The starting design was an 89-residue minibinder that laid two helices against its target, a bacterial four helix bundle protein.

Target sequence: MHVNKLEDLIVWQEAKKLLIDVYSLTKKFPADEKYNLVKHIKECARNIPGNIAEGFGRFHYQDSARFYRIARGSLNELKSDIYCSLDLSYIDKADFENISKQVEYVGKLLNGTVRSLNKFNTNH

Starting binder: NEEKEILKFIRKILQKLLNFLDDLDEIVNDAQTDAIKEFAKQMDENEDNPEFQKLKKTVVSIFRFIQKIFQSIDDFLDSLYVSVMKALQ

The predicted pose of the binder on its target:
């Protein structure tokens, strides 16, 4: 199956869903976190689809893989911040579980994409 | 020529290292997820337990530390891989 458009790329679609849900979730957070935890969470959430889009546009497979690894790093930061949000009682267990499932799924998609690109990195 | 063959060998080694780090990243992320799920499960019973709170914060910090190390090594190896690919062109 060929993916010719970014908007048809499953990992990007799921990263965008995660971004939207994370932004909605942060509306519950205290106002004094606006320039602290909320800012960091939003930055991580934006960096995931942003780096996926950058990797999708790259010509060389390992350039693409590099950007997907960067997106994976941002996802890991987001995972930690979401857990801290539960620990600080800014979100409940239901919210935590729902976002965590999305984070896990995006992570599996990113890992699969990186491994696929690694297999194509021969003689280039 | 010999220089080009050496570069191809280095590229192969770098790819193996990147693949190994991808495997490690998955293992660490899965272990982190399992730990976080367990902490969330025991959270209510240990709300006022200072040893549980300390262990929780320590474990979370360790996973973040390891993940940052992996990010740094990935960035370095990716940079080297790109440099080798440019030299082979």
């Amino acid at each position: 199956m060929h993916v010719n458009k970014l908007e048809d790329l499953i990992v990007w679609q799921e990263a965008k869903k995660l971004l939207i849900d994370v932004y909605s979730l942060t509306k519950k957070f205290p106002a004094d976190e606006k320039y602290n935890l909320v800012k960091h969470i939003k930055e991580c959430a934006r960096n995931i689809p942003g780096n996926i889009a950058e990797g999708f546009g790259r010509f060389h497979y390992q350039d693409s893989a590099r950007f997907y690894r960067i997106a994976r790093g941002s996802l890991n930061e987001l995972k930690s911040d979401i857990y801290c949000s539960l620990d600080l009682s800014y979100i409940d267990k239901a919210d935590f579980e729902n976002i965590s499932k999305q984070v896990e799924y995006v992570g599996k998609l990113l890992n699969g994409t990186v491994r696929s690109l690694n297999k194509f990195n021969t003689n280039h | 020529n010999e220089e080009k063959e050496i570069l191809k060998f280095i590229r192969k080694i770098l790819q193996k290292l990147l693949n190994f780090l991808d495997d490690l990243d998955e293992i660490v992320n899965d272990a982190q997820t399992d730990a976080i799920k367990e902490f969330a499960k025991q959270m209510d019973e240990n709300e006022d337990n200072p040893e549980f709170q300390k262990l929780k914060k320590t474990v979370v910090s360790i996973f973040r530390f390891i993940q940052k190390i992996f990010q740094s090594i990935d960035d370095f190896l990716d940079s080297l891989y790109v440099s080798v690919m440019k030299a082979l062109q």

The binder's Asp22, Asp23, Asp25, Glu26, Asp74 and Asp78 faced a basic patch formed by target Arg66, Arg69, Arg72 and Arg115. Farther along, binder Ile36, Phe39 and Val60 gathered around target Tyr83. All structures and binding changes here came from computation, with nothing measured at the bench. Each variant was compared with the parent sequence, meaning the best design up to that point.

## Variant 1: E26I

E26I was predicted to impair binding severely. Binder Glu26 had formed a salt bridge with target Arg115, whereas isoleucine only rested against target Asn111. A nonpolar contact was probably a poor substitute for the charge pair.

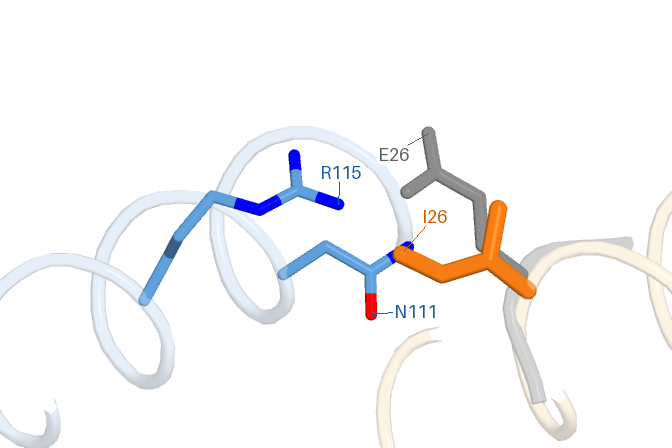
E26I beside target Asn111 and Arg115, with the old side chain gray, the new one orange and target residues blue. In every panel, a dashed line is a polar contact in that particular model; the text counts only contacts that most of the models share.

## Variant 2: D23E and R64Q

Together, D23E and R64Q greatly impaired predicted binding. Binder residue 23 kept its charge but lost its salt bridge to target Arg115. Binder Gln64 hydrogen-bonded to target Ser80, where arginine had lain against both Glu77 and Ser80. The lost bridge may have mattered, but neither swap was tested alone.

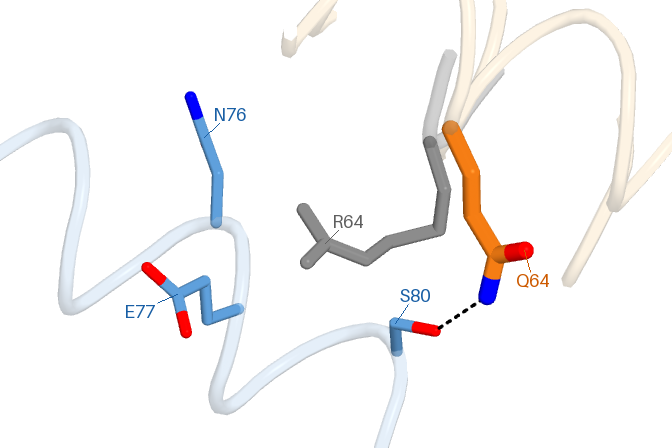
R64Q near target Asn76, Glu77 and Ser80.

## Variant 3: R11D and M85P

Predicted binding fell sharply with R11D and M85P. Binder residue 11 let go of target Asn123, while the new proline picked up a contact with target Gln62. Proline could have strained the end of the second helix, though its effect could not be separated from the charge reversal.

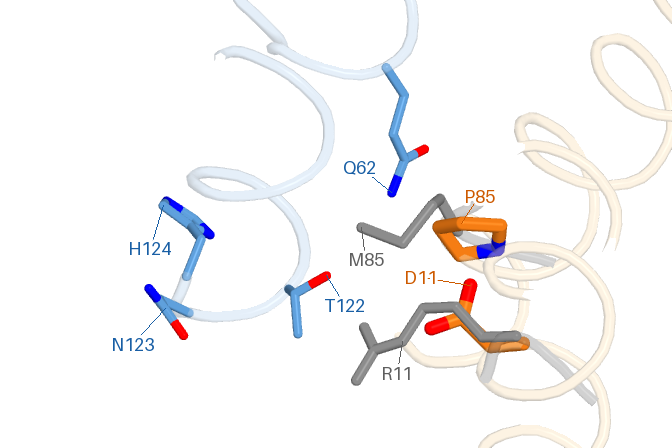
R11D and M85P with target Gln62, Thr122, Asn123 and His124.

## Variant 4: D22E

The D22E swap was predicted to impair binding badly. Binder Asp22 had bridged target Arg69 and Arg72 while hydrogen-bonding to Asn118. The variant could not be placed reliably, so its contacts were unknown. Since glutamate preserved the charge, side-chain length was likely important here.

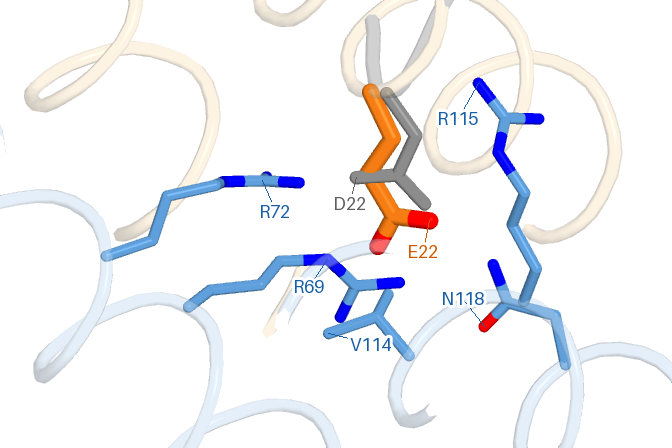
D22E overlaid on the parent's pose, with target Arg69, Arg72, Val114, Arg115 and Asn118.

## Variant 5: R11N and D22S

Combining R11N with D22S heavily impaired modelled binding, and the binder's position was again uncertain. Serine lacks the charge that binder Asp22 offered two target arginines, a plausible cause, although R11N may have contributed.

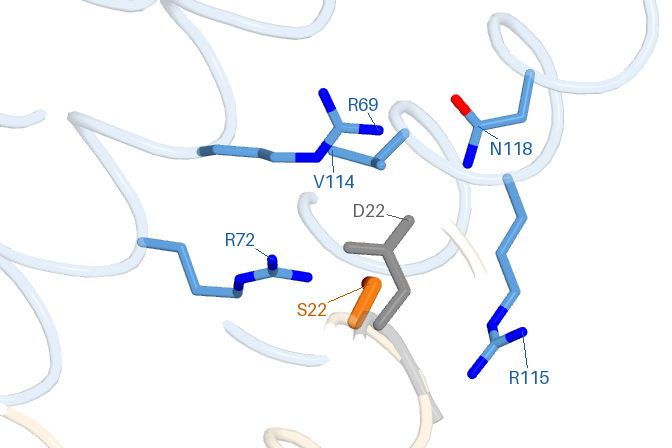
D22S superimposed on the parent's pose, near target Arg69, Arg72 and Asn118.

## Variant 6: D22P

D22P brought a large predicted loss of binding, with no trustworthy arrangement of the complex. Proline removed the binder's carboxylate along with a backbone NH, so it may have cost both the salt bridges and the regularity of the first helix.

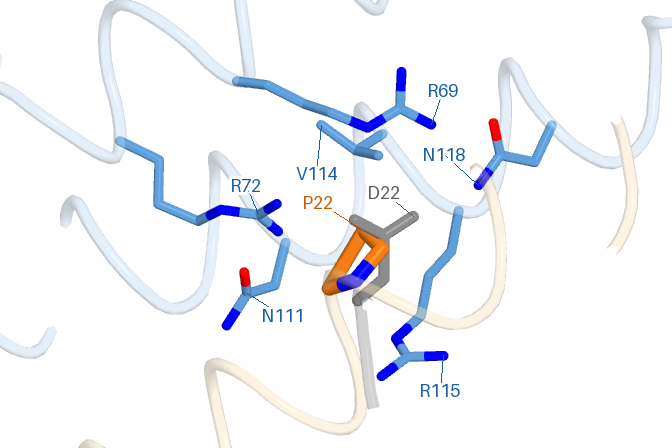
D22P laid onto the parent's pose, near target Arg69, Arg72 and Asn118.

## Variant 7: D74E

D74E was predicted to improve binding and entered the parent sequence. Like the aspartate before it, binder Glu74 leaned on target Arg69 and paired with Arg72. Elsewhere, binder Arg11 gained a hydrogen bond to the backbone of target His124. The extra reach may have eased the salt bridge's geometry, but the unchanged local contacts did not explain the gain.

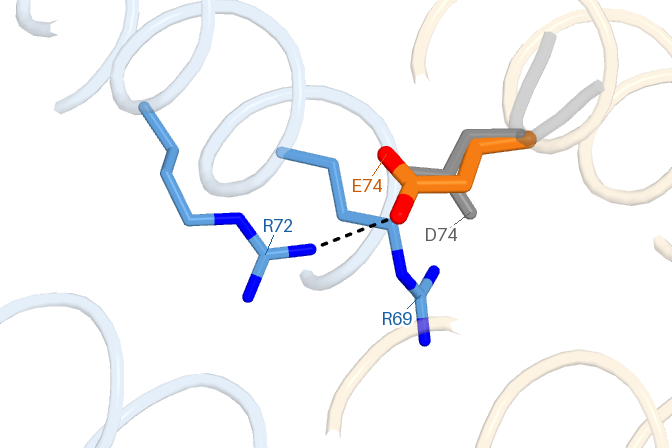
D74E beside target Arg69 and Arg72.

## Variant 8: Q32N and F39W

Q32N plus F39W strongly impaired computed binding. Binder Gln32 had hydrogen-bonded to target Lys79, which the shorter asparagine scarcely reached. Binder Trp39 still sat against target Tyr83. Either the missing bond or the bulkier ring could have been responsible.

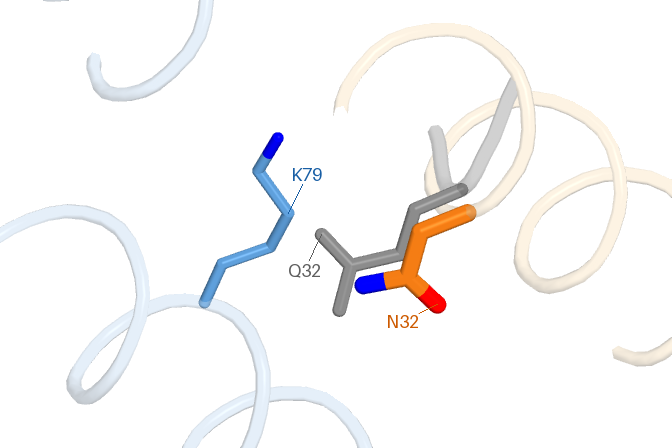
Q32N next to target Lys79.

## Variant 9: D78M

With D78M, binding was predicted to be much weaker. Binder Met78 kept a contact with target Arg66 and added Gln62, but the salt bridge to target Arg69 disappeared. This basic surface apparently needed an acid more than extra packing.

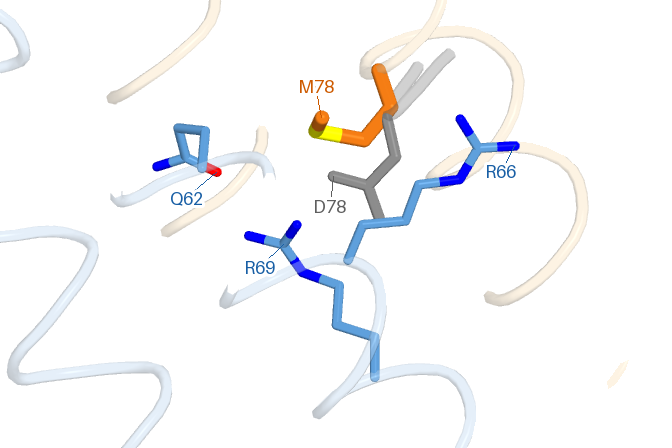
D78M among target Gln62, Arg66 and Arg69.

## Variant 10: E26R and D44S

The pair E26R and D44S was predicted to impair binding substantially. Binder Arg26 put a positive charge beside target Arg115, turning an attraction into a likely repulsion. Binder Ser44 also gave up the aspartate's salt bridge to target Lys93, so two charge pairs went at once.

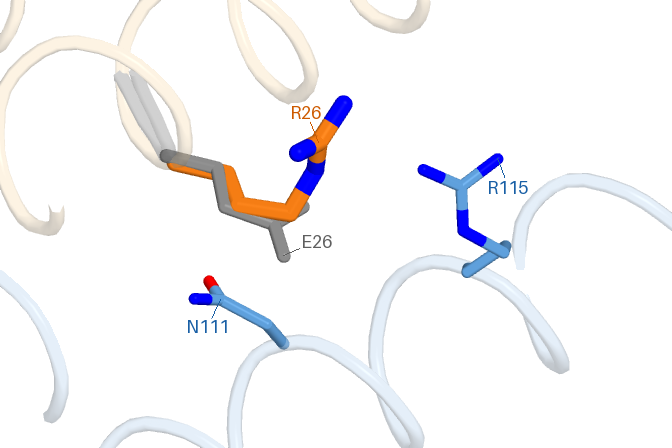
E26R with target Asn111 and Arg115.

## Variant 11: R64Q and Y81G

R64Q with Y81G impaired predicted binding. Binder residue 64 stayed against target Ser80. Binder Tyr81 had rested on target Asn121, whereas glycine merely grazed target Gln62. Losing the ring and putting a flexible residue in a helix might both have hurt, but R64Q could not be excluded.

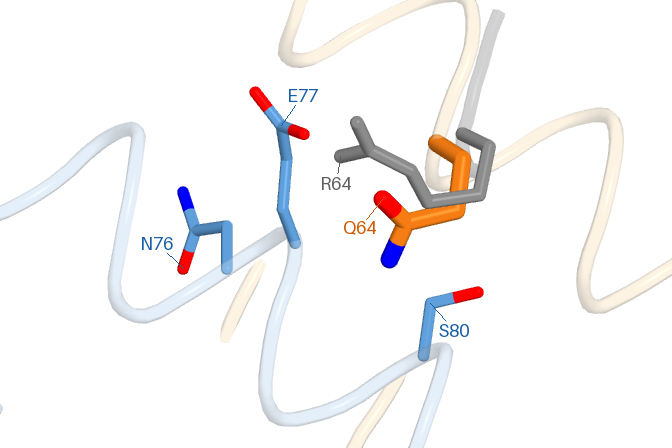
R64Q alongside target Asn76, Glu77 and Ser80.

## Variant 12: F39A

A steep drop in predicted binding followed F39A. Binder Phe39 had packed against target Tyr83, and alanine made no lasting contact. New hydrogen bonds elsewhere did not compensate, suggesting that the aromatic contact was an important anchor.

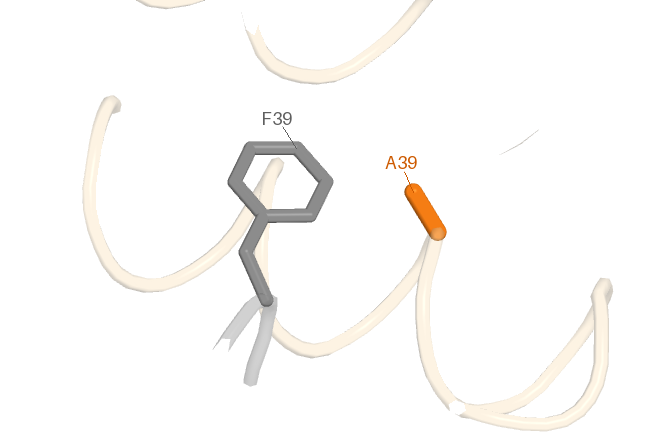
F39A with the old binder laid onto the new pose and no target residue close enough to draw.

## Variant 13: R11H

R11H left predicted binding essentially unchanged and was not kept. Binder Arg11's hydrogen bond to the backbone of target His124 gave way to a glancing contact with target Asn121. That peripheral bond therefore seemed to contribute little.

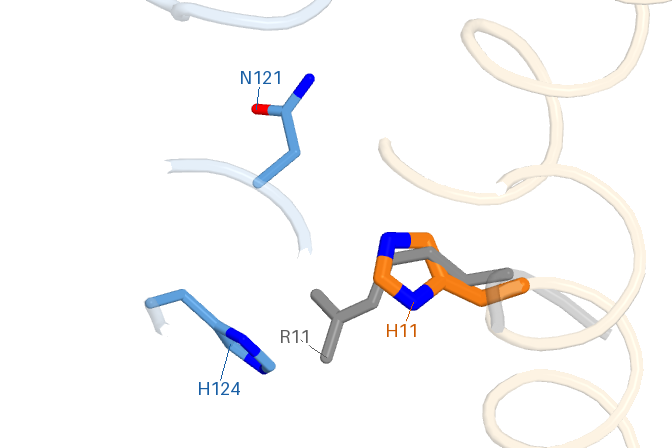
R11H near target Asn121 and His124.

## Variant 14: M43R and V82D

M43R and V82D together were predicted to improve binding, and both joined Glu74 in the parent sequence. Binder Arg43 preserved methionine's packing against target Leu86 and added hydrogen bonds to that residue's backbone and to target Ser89. Arginine can do both because it has a long aliphatic stem and a polar tip.

Binder Val82 had hardly reached target Asp63. Its replacement sat near that like charge but formed a salt bridge with target Arg66. The new contacts apparently outweighed the loss of the bonds from binder Ala40 and Asp44 to target Lys93, though neither swap could be credited alone.

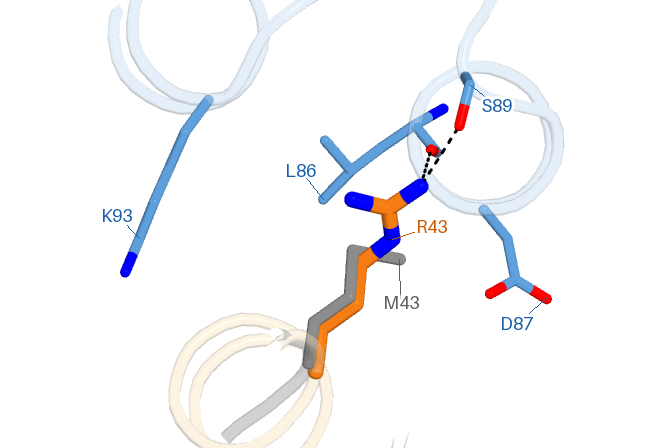
M43R with target Leu86, Asp87, Ser89 and Lys93.

## Variant 15: T33Y and D78Y

Introducing T33Y and D78Y severely impaired modelled binding. Binder residue 33 traded a hydrogen bond with target Lys79 for one with Glu104, which lost its salt bridge to binder Lys37. Binder Tyr78 hydrogen-bonded to target Asp63 but gave up the bridge to Arg69. That echoed D78M, although either swap could have done damage.

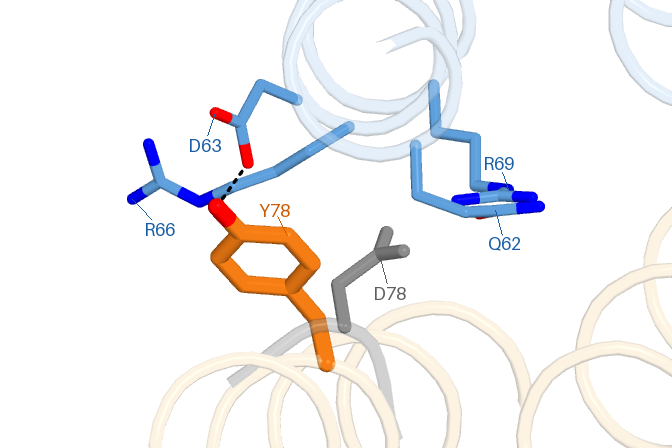
D78Y among target Gln62, Asp63, Arg66 and Arg69.

## Variant 16: R64N

R64N made no appreciable difference to predicted binding, so the parent sequence stood. Binder Asn64 hydrogen-bonded to target Ser80 in place of arginine's packing against Glu77 and Ser80. A positive charge appeared dispensable here.

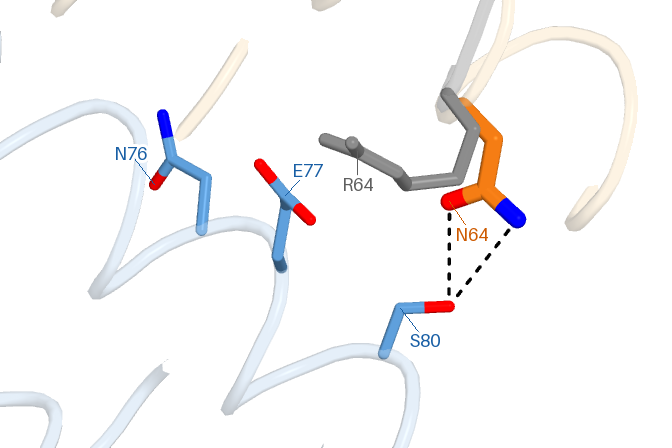
R64N beside target Asn76, Glu77 and Ser80.

## Variant 17: M85F

Predicted binding held about level with M85F, which was not carried forward. Binder Phe85 retained methionine's contact with target Gln62 and added His60, but more packing at this edge seemed to offer little.

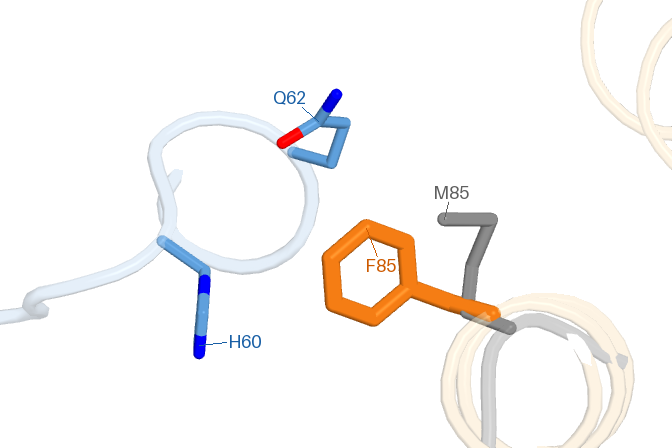
M85F near target His60 and Gln62.

## What the predictions favored

The best design carried D74E, M43R and V82D. It had a confidently modelled interface and was predicted to bind far better than the start.

Final binder: NEEKEILKFIRKILQKLLNFLDDLDEIVNDAQTDAIKEFAKQRDENEDNPEFQKLKKTVVSIFRFIQKIFQSIEDFLDSLYDSVMKALQ

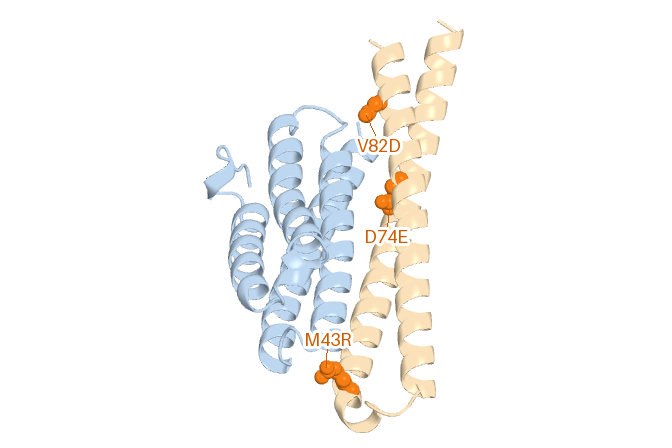
The final complex, with the target pale blue, the binder pale orange and the M43R, D74E and V82D side chains as orange spheres.

Above all, the predictions favored binder acids facing the target's arginines: Asp22 for Arg69 and Arg72, Glu26 for Arg115, Glu74 for Arg72, and Asp78 for Arg69. Length mattered as well as charge, with aspartate preferred at binder position 22 and glutamate at 74. They also favored keeping binder Phe39 against target Tyr83. Binder Arg43, reaching target Leu86 and Ser89, and binder Asp82, reaching target Arg66, were favored as a pair. Binder positions 11, 64 and 85 tolerated histidine, asparagine and phenylalanine, respectively.

The predictions argued against replacing binder Asp22, trading the acids at 26 or 78 for hydrophobic side chains, or cutting Phe39 back to alanine. Variants that put proline or glycine into the binder's helices, or a positive charge beside target Arg115, also fared poorly, though most carried a second swap.